Designing a minibinder against an XRE family regulator from Kocuria

The most distinctive residue at this site is a phenylalanine near the start of a target helix, which offers a binder a broad aromatic face right next to a polar loop. The target is an XRE family transcriptional regulator from Kocuria, and the binder is an 84-residue minibinder. All structures and outcomes here are computed predictions, not lab measurements.

Target sequence: MTKGSNSSAAPPPNTFARAVNAELRAYAARRKWSQRRLAEESDIPQSSLSKMVWQESRPLTVHYLKVICEALQVDPVSIVSAAERTVRSADRATTQQDYRLAAKEHGQPDVSEEDYL

Starting binder: SERARLKRELAETLVELARRAGGEVSPEELEEAVEASPYDFLFRYGQGVPDSAGPEAQALMIRAAKLILRLMAVEKEERRRARQ

Here is the predicted structure of the unmutated complex.
């Protein structure tokens, strides 16, 4: 039961939602597109786009993900898959702190993708 | 067919997600909602699963999102091919 008025003003985005937004921001940055340019190309009002992807005060829906990815010319499944790797990385980092020094020293199989965020 | 398989996988995924979230959603209701509109269903059960629900619930949410995106692509392709 969540009844605290301090915590119910707006639910925070989950780790997956933040990772999706970060991937979209990275693609826009690689193309050197401003928020305004992305809004024009996706036909989404800039205020709505900013609230969903930058401010993260409004959740990004799958519909808007698809529309934004069409504007960026990127496969939305690729965005979701990259975000999934971030979520899995965060869970593993929490669980495996004790073994990280050994992994660096012995050149374990390449699972270092978790460290890019 | 691929569309039918994806719908079945999505329904199974959403039933399991609902059970882990403690919801009372029957499999029949989930299948009907997915059949009518995958986009509407996602808006209602979408990316709001909190991290506190645990890694298995998050994995199911992500699997559902991928299946919905694949269904959208299949439906777009079917409309394109039906054009003559």
């Amino acid at each position: 039961m969540t009844k605290g008025s301090n915590s119910s003003a707006a639910p925070p985005p989950n780790t997956f939602a933040r990772a999706v937004n970060a991937e979209l921001r990275a693609y826009a940055a690689r193309r050197k597109w401003s928020q305004r340019r992305l809004a024009e190309e996706s036909d989404i009002p800039q205020s709505s786009l900013s609230k969903m992807v930058w401010q993260e005060s409004r959740p990004l829906t799958v519909h808007y993900l698809k529309v934004i990815c069409e504007a960026l010319q990127v496969d939305p499944v690729s965005i979701v898959s990259a975000a999934e790797r971030t979520v899995r990385s965060a869970d593993r980092a929490t669980t495996q702190q004790d073994y990280r020094l050994a992994a660096k020293e012995h050149g374990q199989p390449d699972v270092s993708e978790e460290d890019y965020l | 067919s691929e569309r039918a398989r994806l719908k079945r996988e999505l329904a199974e995924t959403l039933v399991e997600l609902a059970r882990r979230a403690g919801g009372e959603v029957s499999p029949e209701e989930l299948e009907e909602a997915v059949e009518a509109s995958p986009y509407d269903f996602l808006f209602r059960y979408g990316q709001g699963v909190p991290d506190s629900a645990g890694p298995e619930a998050q994995a199911l949410m992500i699997r559902a999102a991928k299946l919905i995106l694949r269904l959208m692509a299949v439906e777009k392709e079917e409309r394109r091919r039906a054009r003559q």

At the start, binder helix 4 lays M61 and I62 against that phenylalanine, target F16, and pairs its K66 with target E84. Binder helix 3 meets target L60, T61 and V62, while the loop between the helices holds target N14 and T15. Each mutant is built from the working design, meaning the best so far, and compared with it.

1. If the binder undergoes L42->V + D51->E, its complex with the target is predicted to form about as readily. In helix 3, valine still rests on target V62. In the loop, the longer glutamate gives up aspartate's hydrogen bonds to target T15 and only grazes N14, while binder R70 picks up target V77. These shifts may offset each other. Neither change is kept.

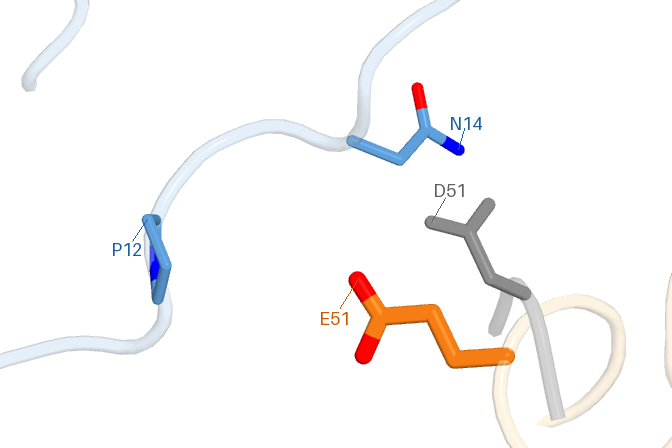
D51->E near target P12 and N14, with the old binder laid onto the new pose, the old side chain gray, the new one orange and target residues blue. Each close-up shows one of several predicted models, with close polar atoms joined by dashes; the description keeps to bonds found in a majority of the models.

2. Under R44->I, predicted affinity for the target goes up. Neither side chain at this helix 3 position holds a steady contact with the target, so the contacts don't explain the gain. I44 joins the working design.

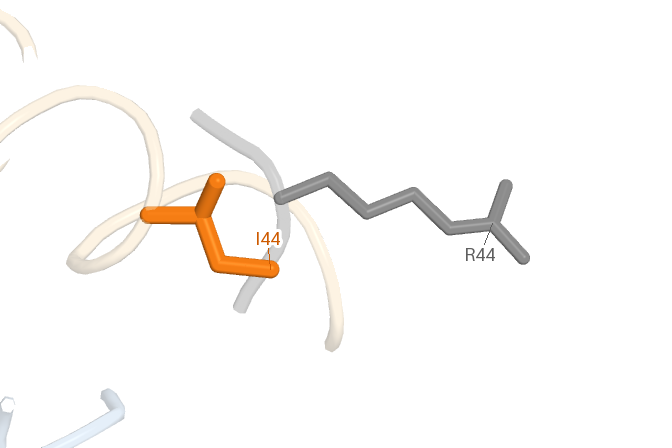
R44->I, with the old binder laid onto the new pose and no target residue close enough to draw.

3. A change is made to the binder: I62->V. The modelled outcome for binding is a large improvement. Although a carbon smaller, this helix 4 residue still sits against target F16 and E84. The differences appear in helix 3, where binder Q47 leaves target P59, and binder D40 settles against target T61 and hydrogen bonds to the backbone of target V62 and H63. Those residues begin a helix, where exposed backbone NH groups suit a carboxylate, so D40 plausibly supplies the gain. Binder V62 is carried forward.

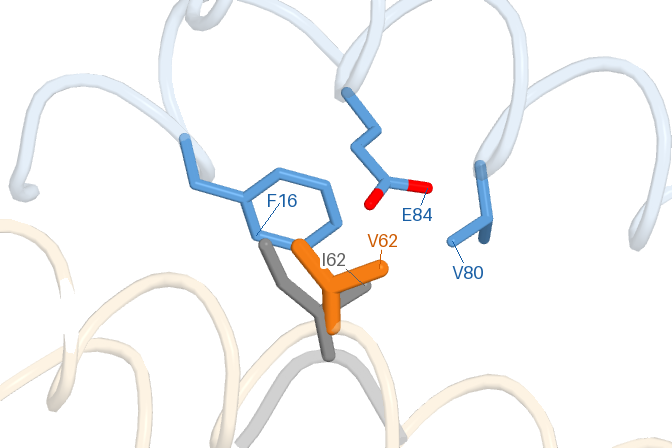
I62->V beside target F16, V80 and E84.

4. Introducing M61->I into the binder sharply decreases its predicted affinity. Isoleucine still meets target F16 from helix 4, but binder D40 loses its hold on target T61, V62 and H63. New packing of binder L42 on target V62, and of binder F43 and Q47 on target P59, doesn't compensate. A branched side chain may seat the binder differently than flexible methionine does. M61 stays.

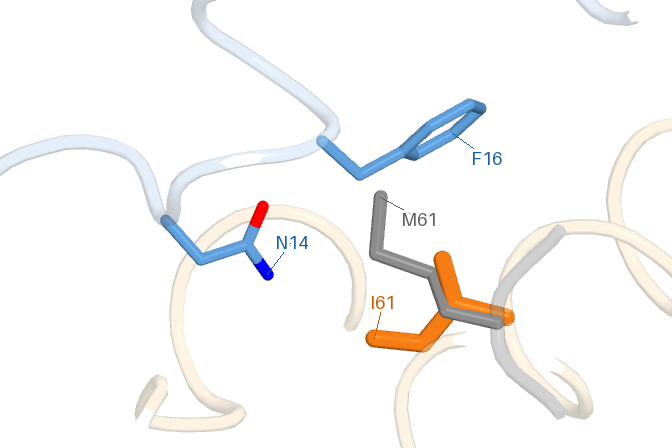
M61->I beside target N14 and F16.

5. When I44->M is introduced into the working design, modelled binding is greatly weakened. By now binder I44 rests on target P59, whereas methionine finds no lasting partner. Binder D40 lets go as well, though L42 gains target V62. The stiffer isoleucine probably fits the proline ring better, and it stays.

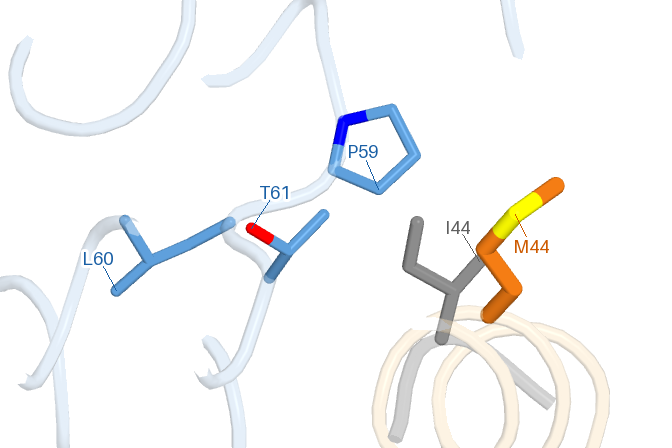
I44->M beside target P59, L60 and T61.

6. If the binder undergoes S26->T, the complex is expected to form far less readily. This loop position has no stable contact with the target before or after. Binder D40 again loses its hydrogen bonds, but the contacts don't show how an extra methyl group here would cause that. The change is dropped.

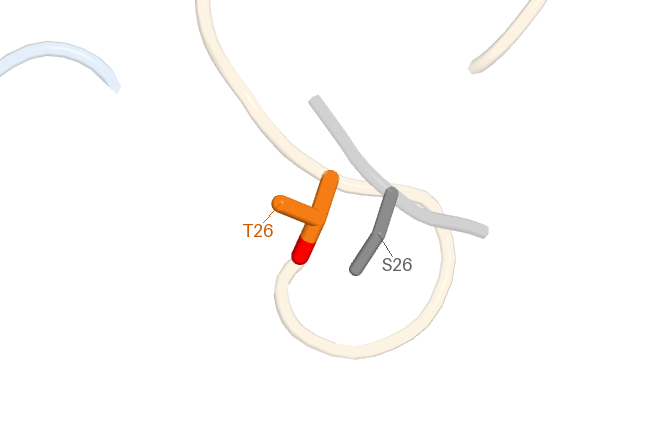
S26->T, with the old binder overlaid on the new pose and no target residue within drawing range.

7. Under Q58->H, computed affinity goes down steeply. The helix 4 glutamine only brushes target N14, F16 and V87, while histidine presses against N14. The pose shifts and binder D40 disengages, perhaps because the rigid ring needs the binder to move to accommodate it. Q58 stays.

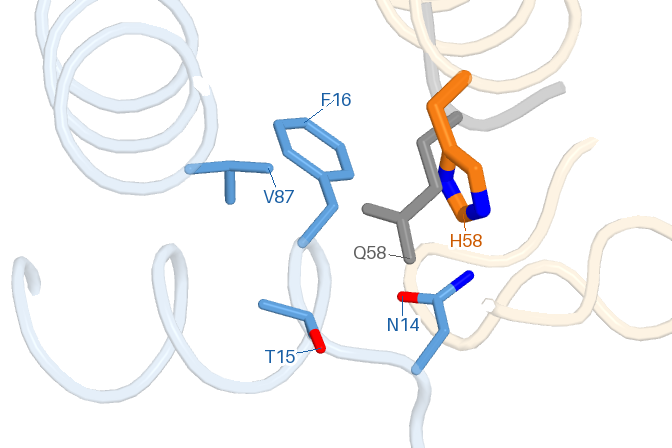
Q58->H among target N14, T15, F16 and V87.

8. Two changes are made to the binder: G46->L + V62->I. The predicted outcome is an improvement. Position 46, in helix 3, hydrogen bonds to target N14 through its backbone either way. The restored I62 keeps target F16 and E84, and binder F43 moves from target T61 onto F16. Binder D40 stays engaged, so its hold doesn't require valine at 62. Leucine may steady the helix better than glycine, but neither change is tested alone in this background. Both enter the working design.

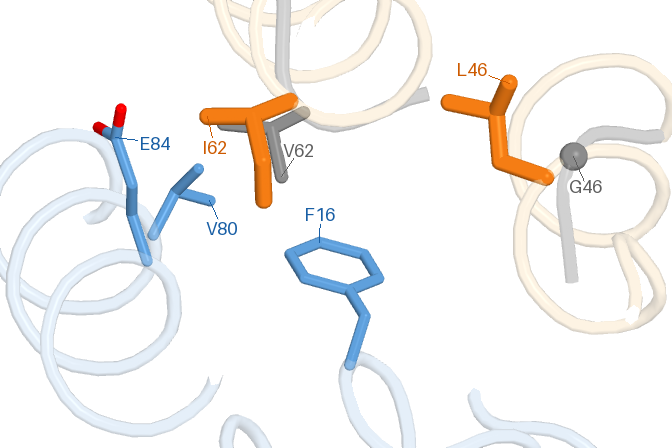
V62->I and G46->L, with target F16, V80 and E84.

9. Introducing A65->F into the binder decreases its expected affinity. The helix 4 alanine tucks against target F16 and V80, while phenylalanine keeps only F16. Binder F43 slips from target F16 back to T61, and binder I68 leaves target V62. The space seems too tight for a ring, and A65 stays.

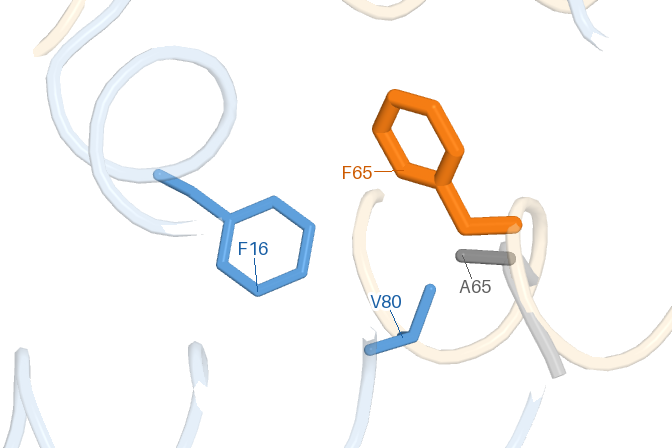
A65->F beside target F16 and V80.

10. When L46->F is introduced into the working design, predicted binding is weakened. This residue's backbone hydrogen bond to target N14 survives, but binder Q47 loses its backbone-to-backbone bond with N14, and binder F43 trades target F16 and L65 for T61. The larger ring may be disturbing its helix 3 neighbours. L46 stays.

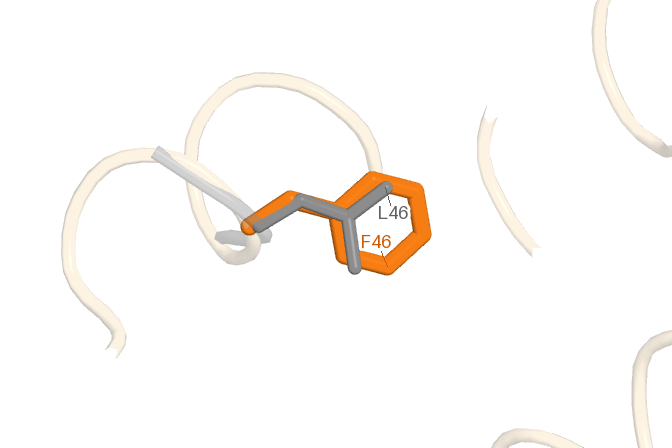
L46->F, with no target residue near enough to draw.

11. If the binder undergoes Y39->M + M61->W, the complex is predicted to form much less readily. In helix 3, position 39 loses its faint touch on target V62. In helix 4, tryptophan only skims target F16, where methionine packed. The binder shifts, forming backbone hydrogen bonds from L42 to target H63 and from I44 to target V62, but losing those from D40. Tryptophan's bulk is a possible cause, though the changes can't be separated. Both are dropped.

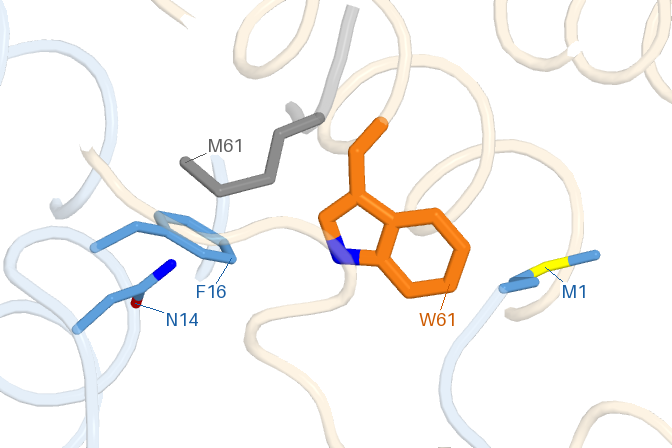
M61->W with target M1, N14 and F16.

12. Under V49->I, modelled affinity holds about steady. This loop residue bonds to target N14 through its backbone, which probably explains why a slightly larger side chain is tolerated. A salt bridge appears between binder D51 and target R18 without clear benefit. The working design keeps V49.

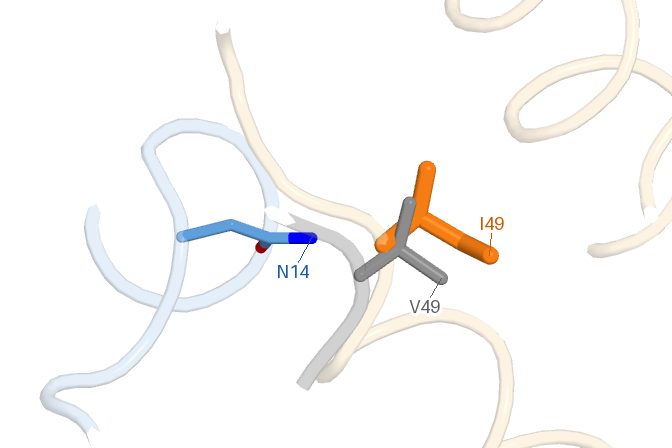
V49->I beside target N14.

13. Two changes are made to the binder: Q47->R + I68->M. The computed outcome is a large decline. From helix 3, glutamine ties together target N14, A17 and the backbone of L60. Arginine keeps a backbone hydrogen bond to N14 but otherwise turns to target P11, P13 and P59. In helix 4, methionine loses isoleucine's contact with target V62. Binder F43 also leaves target F16 and L65, and binder A65 leaves target V80. Either change could be responsible, and neither is kept.

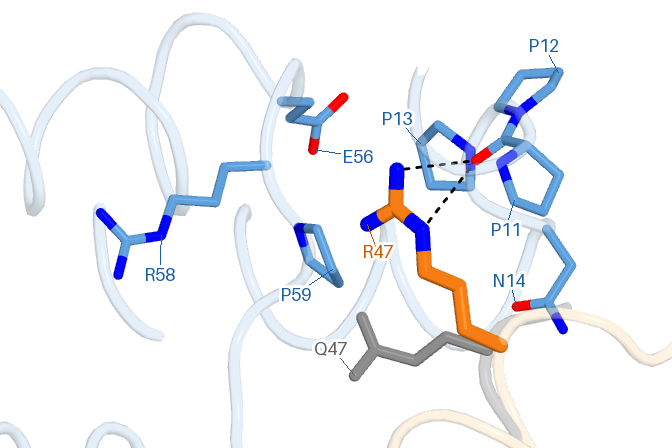
Q47->R with target residues including P11, P13, N14 and P59.

14. Introducing D40->Y + I44->K into the binder decreases its predicted affinity. Aspartate hydrogen bonds to the target backbone at V62 and H63 and to the H63 side chain, whereas tyrosine hardly reaches V62. Lysine still lies against target P59. Binder Q47 loses its backbone pairing with target N14, and binder I68 loses target V62. Removing the carboxylate is a reasonable explanation, but lysine may contribute. Both changes are dropped.

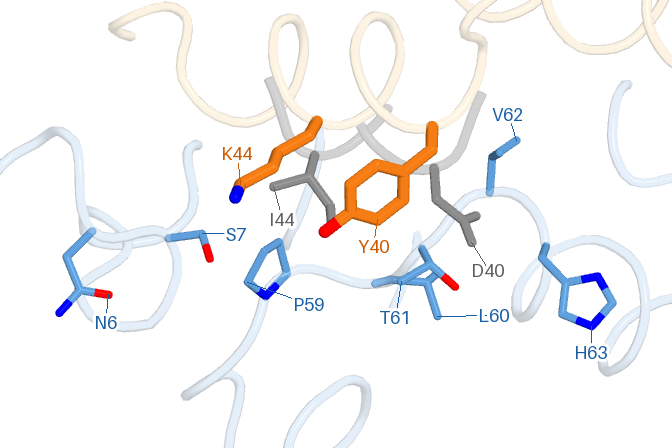
D40->Y and I44->K with target residues including P59, T61, V62 and H63.

15. When I44->V + A65->E is introduced into the working design, binding is expected to weaken. Valine keeps target P59, while glutamate touches target F16 but not V80. As with A65->F, binder F43 leaves target F16 and binder I68 leaves target V62. That resemblance suggests crowding at position 65, although valine's share is unknown. Neither change is kept.

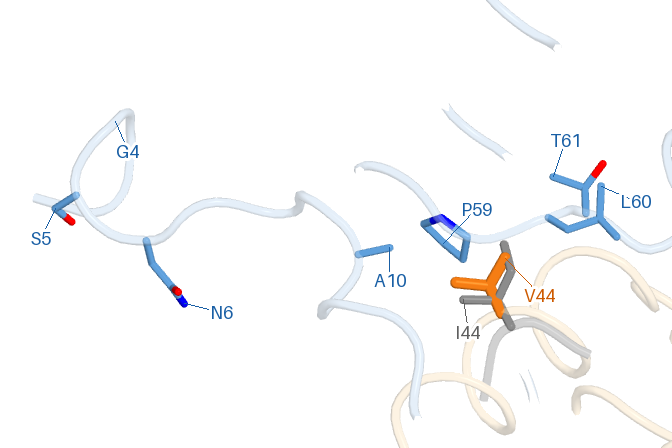
I44->V with target residues including P59, L60 and T61.

16. If the binder undergoes F43->L, the modelled complex forms far less readily. From helix 3, phenylalanine spans target F16, V62 and L65. Leucine reaches only target T61 and V62, and binder A65 loses target V80. Being hydrophobic apparently isn't enough here, and the ring's reach and flat shape probably matter. F43 stays.

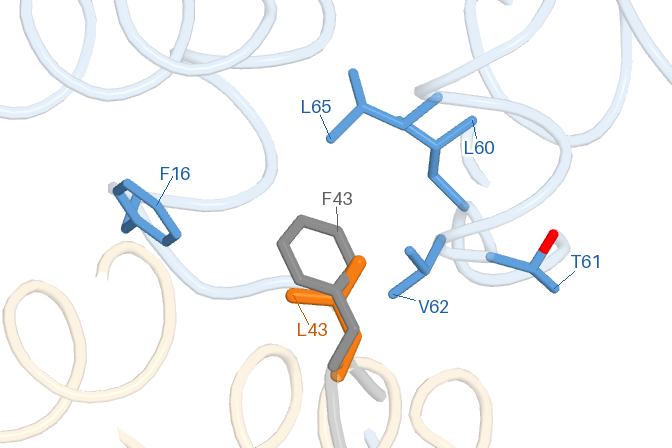
F43->L among target F16, L60, T61, V62 and L65.

The best design overall is mutant 8, which has a confidently modelled interface and is predicted to bind far better than the starting binder. Since position 62 returns to isoleucine, its net changes are R44->I + G46->L.

Final binder: SERARLKRELAETLVELARRAGGEVSPEELEEAVEASPYDFLFIYLQGVPDSAGPEAQALMIRAAKLILRLMAVEKEERRRARQ

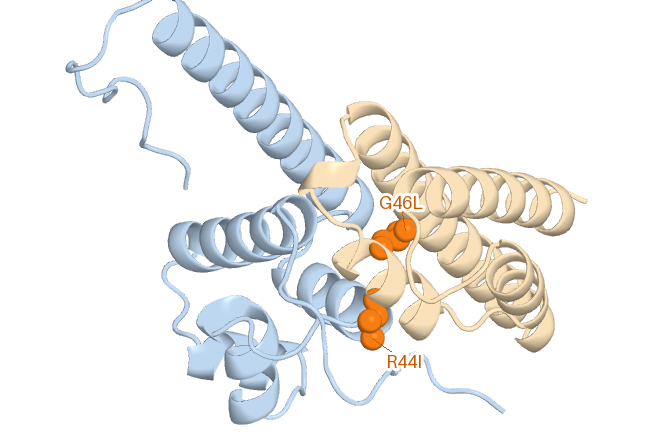
The whole final complex, with the target pale blue, the binder pale orange and side chains that differ from the start as orange spheres.

So what does this target want? The predictions favor a closely fitted hydrophobic core around target F16: an aromatic ring at binder 43, methionine at 61, valine or isoleucine at 62, and a small alanine at 65. Binder I68, L69 and M72 extend that surface over target V62, H63, P76 and V77. In helix 3, the preferred residues are isoleucine at 44, against target P59, and leucine at 46.

Around the core, the predictions favor polar groups that meet the target's backbone. Binder D40 caps the target helix beginning at V62, binder Q47 links target N14 to L60, and the binder backbone at 46 and 49 holds N14. Binder K66 and K76 form salt bridges with target E84 and E70 respectively, though no mutant tests them.

The models disfavor bulk at binder 65, rings at 46 and 58, leucine at 43, methionine at 44 and isoleucine at 61. Replacing D40 or Q47 also looks risky, although each is only changed alongside another residue. Conservative swaps at 42, 49 and 51 appear tolerated. Even so, check the whole interface after any small change, because many of the predicted losses coincide with binder D40 or F43 slipping out of place.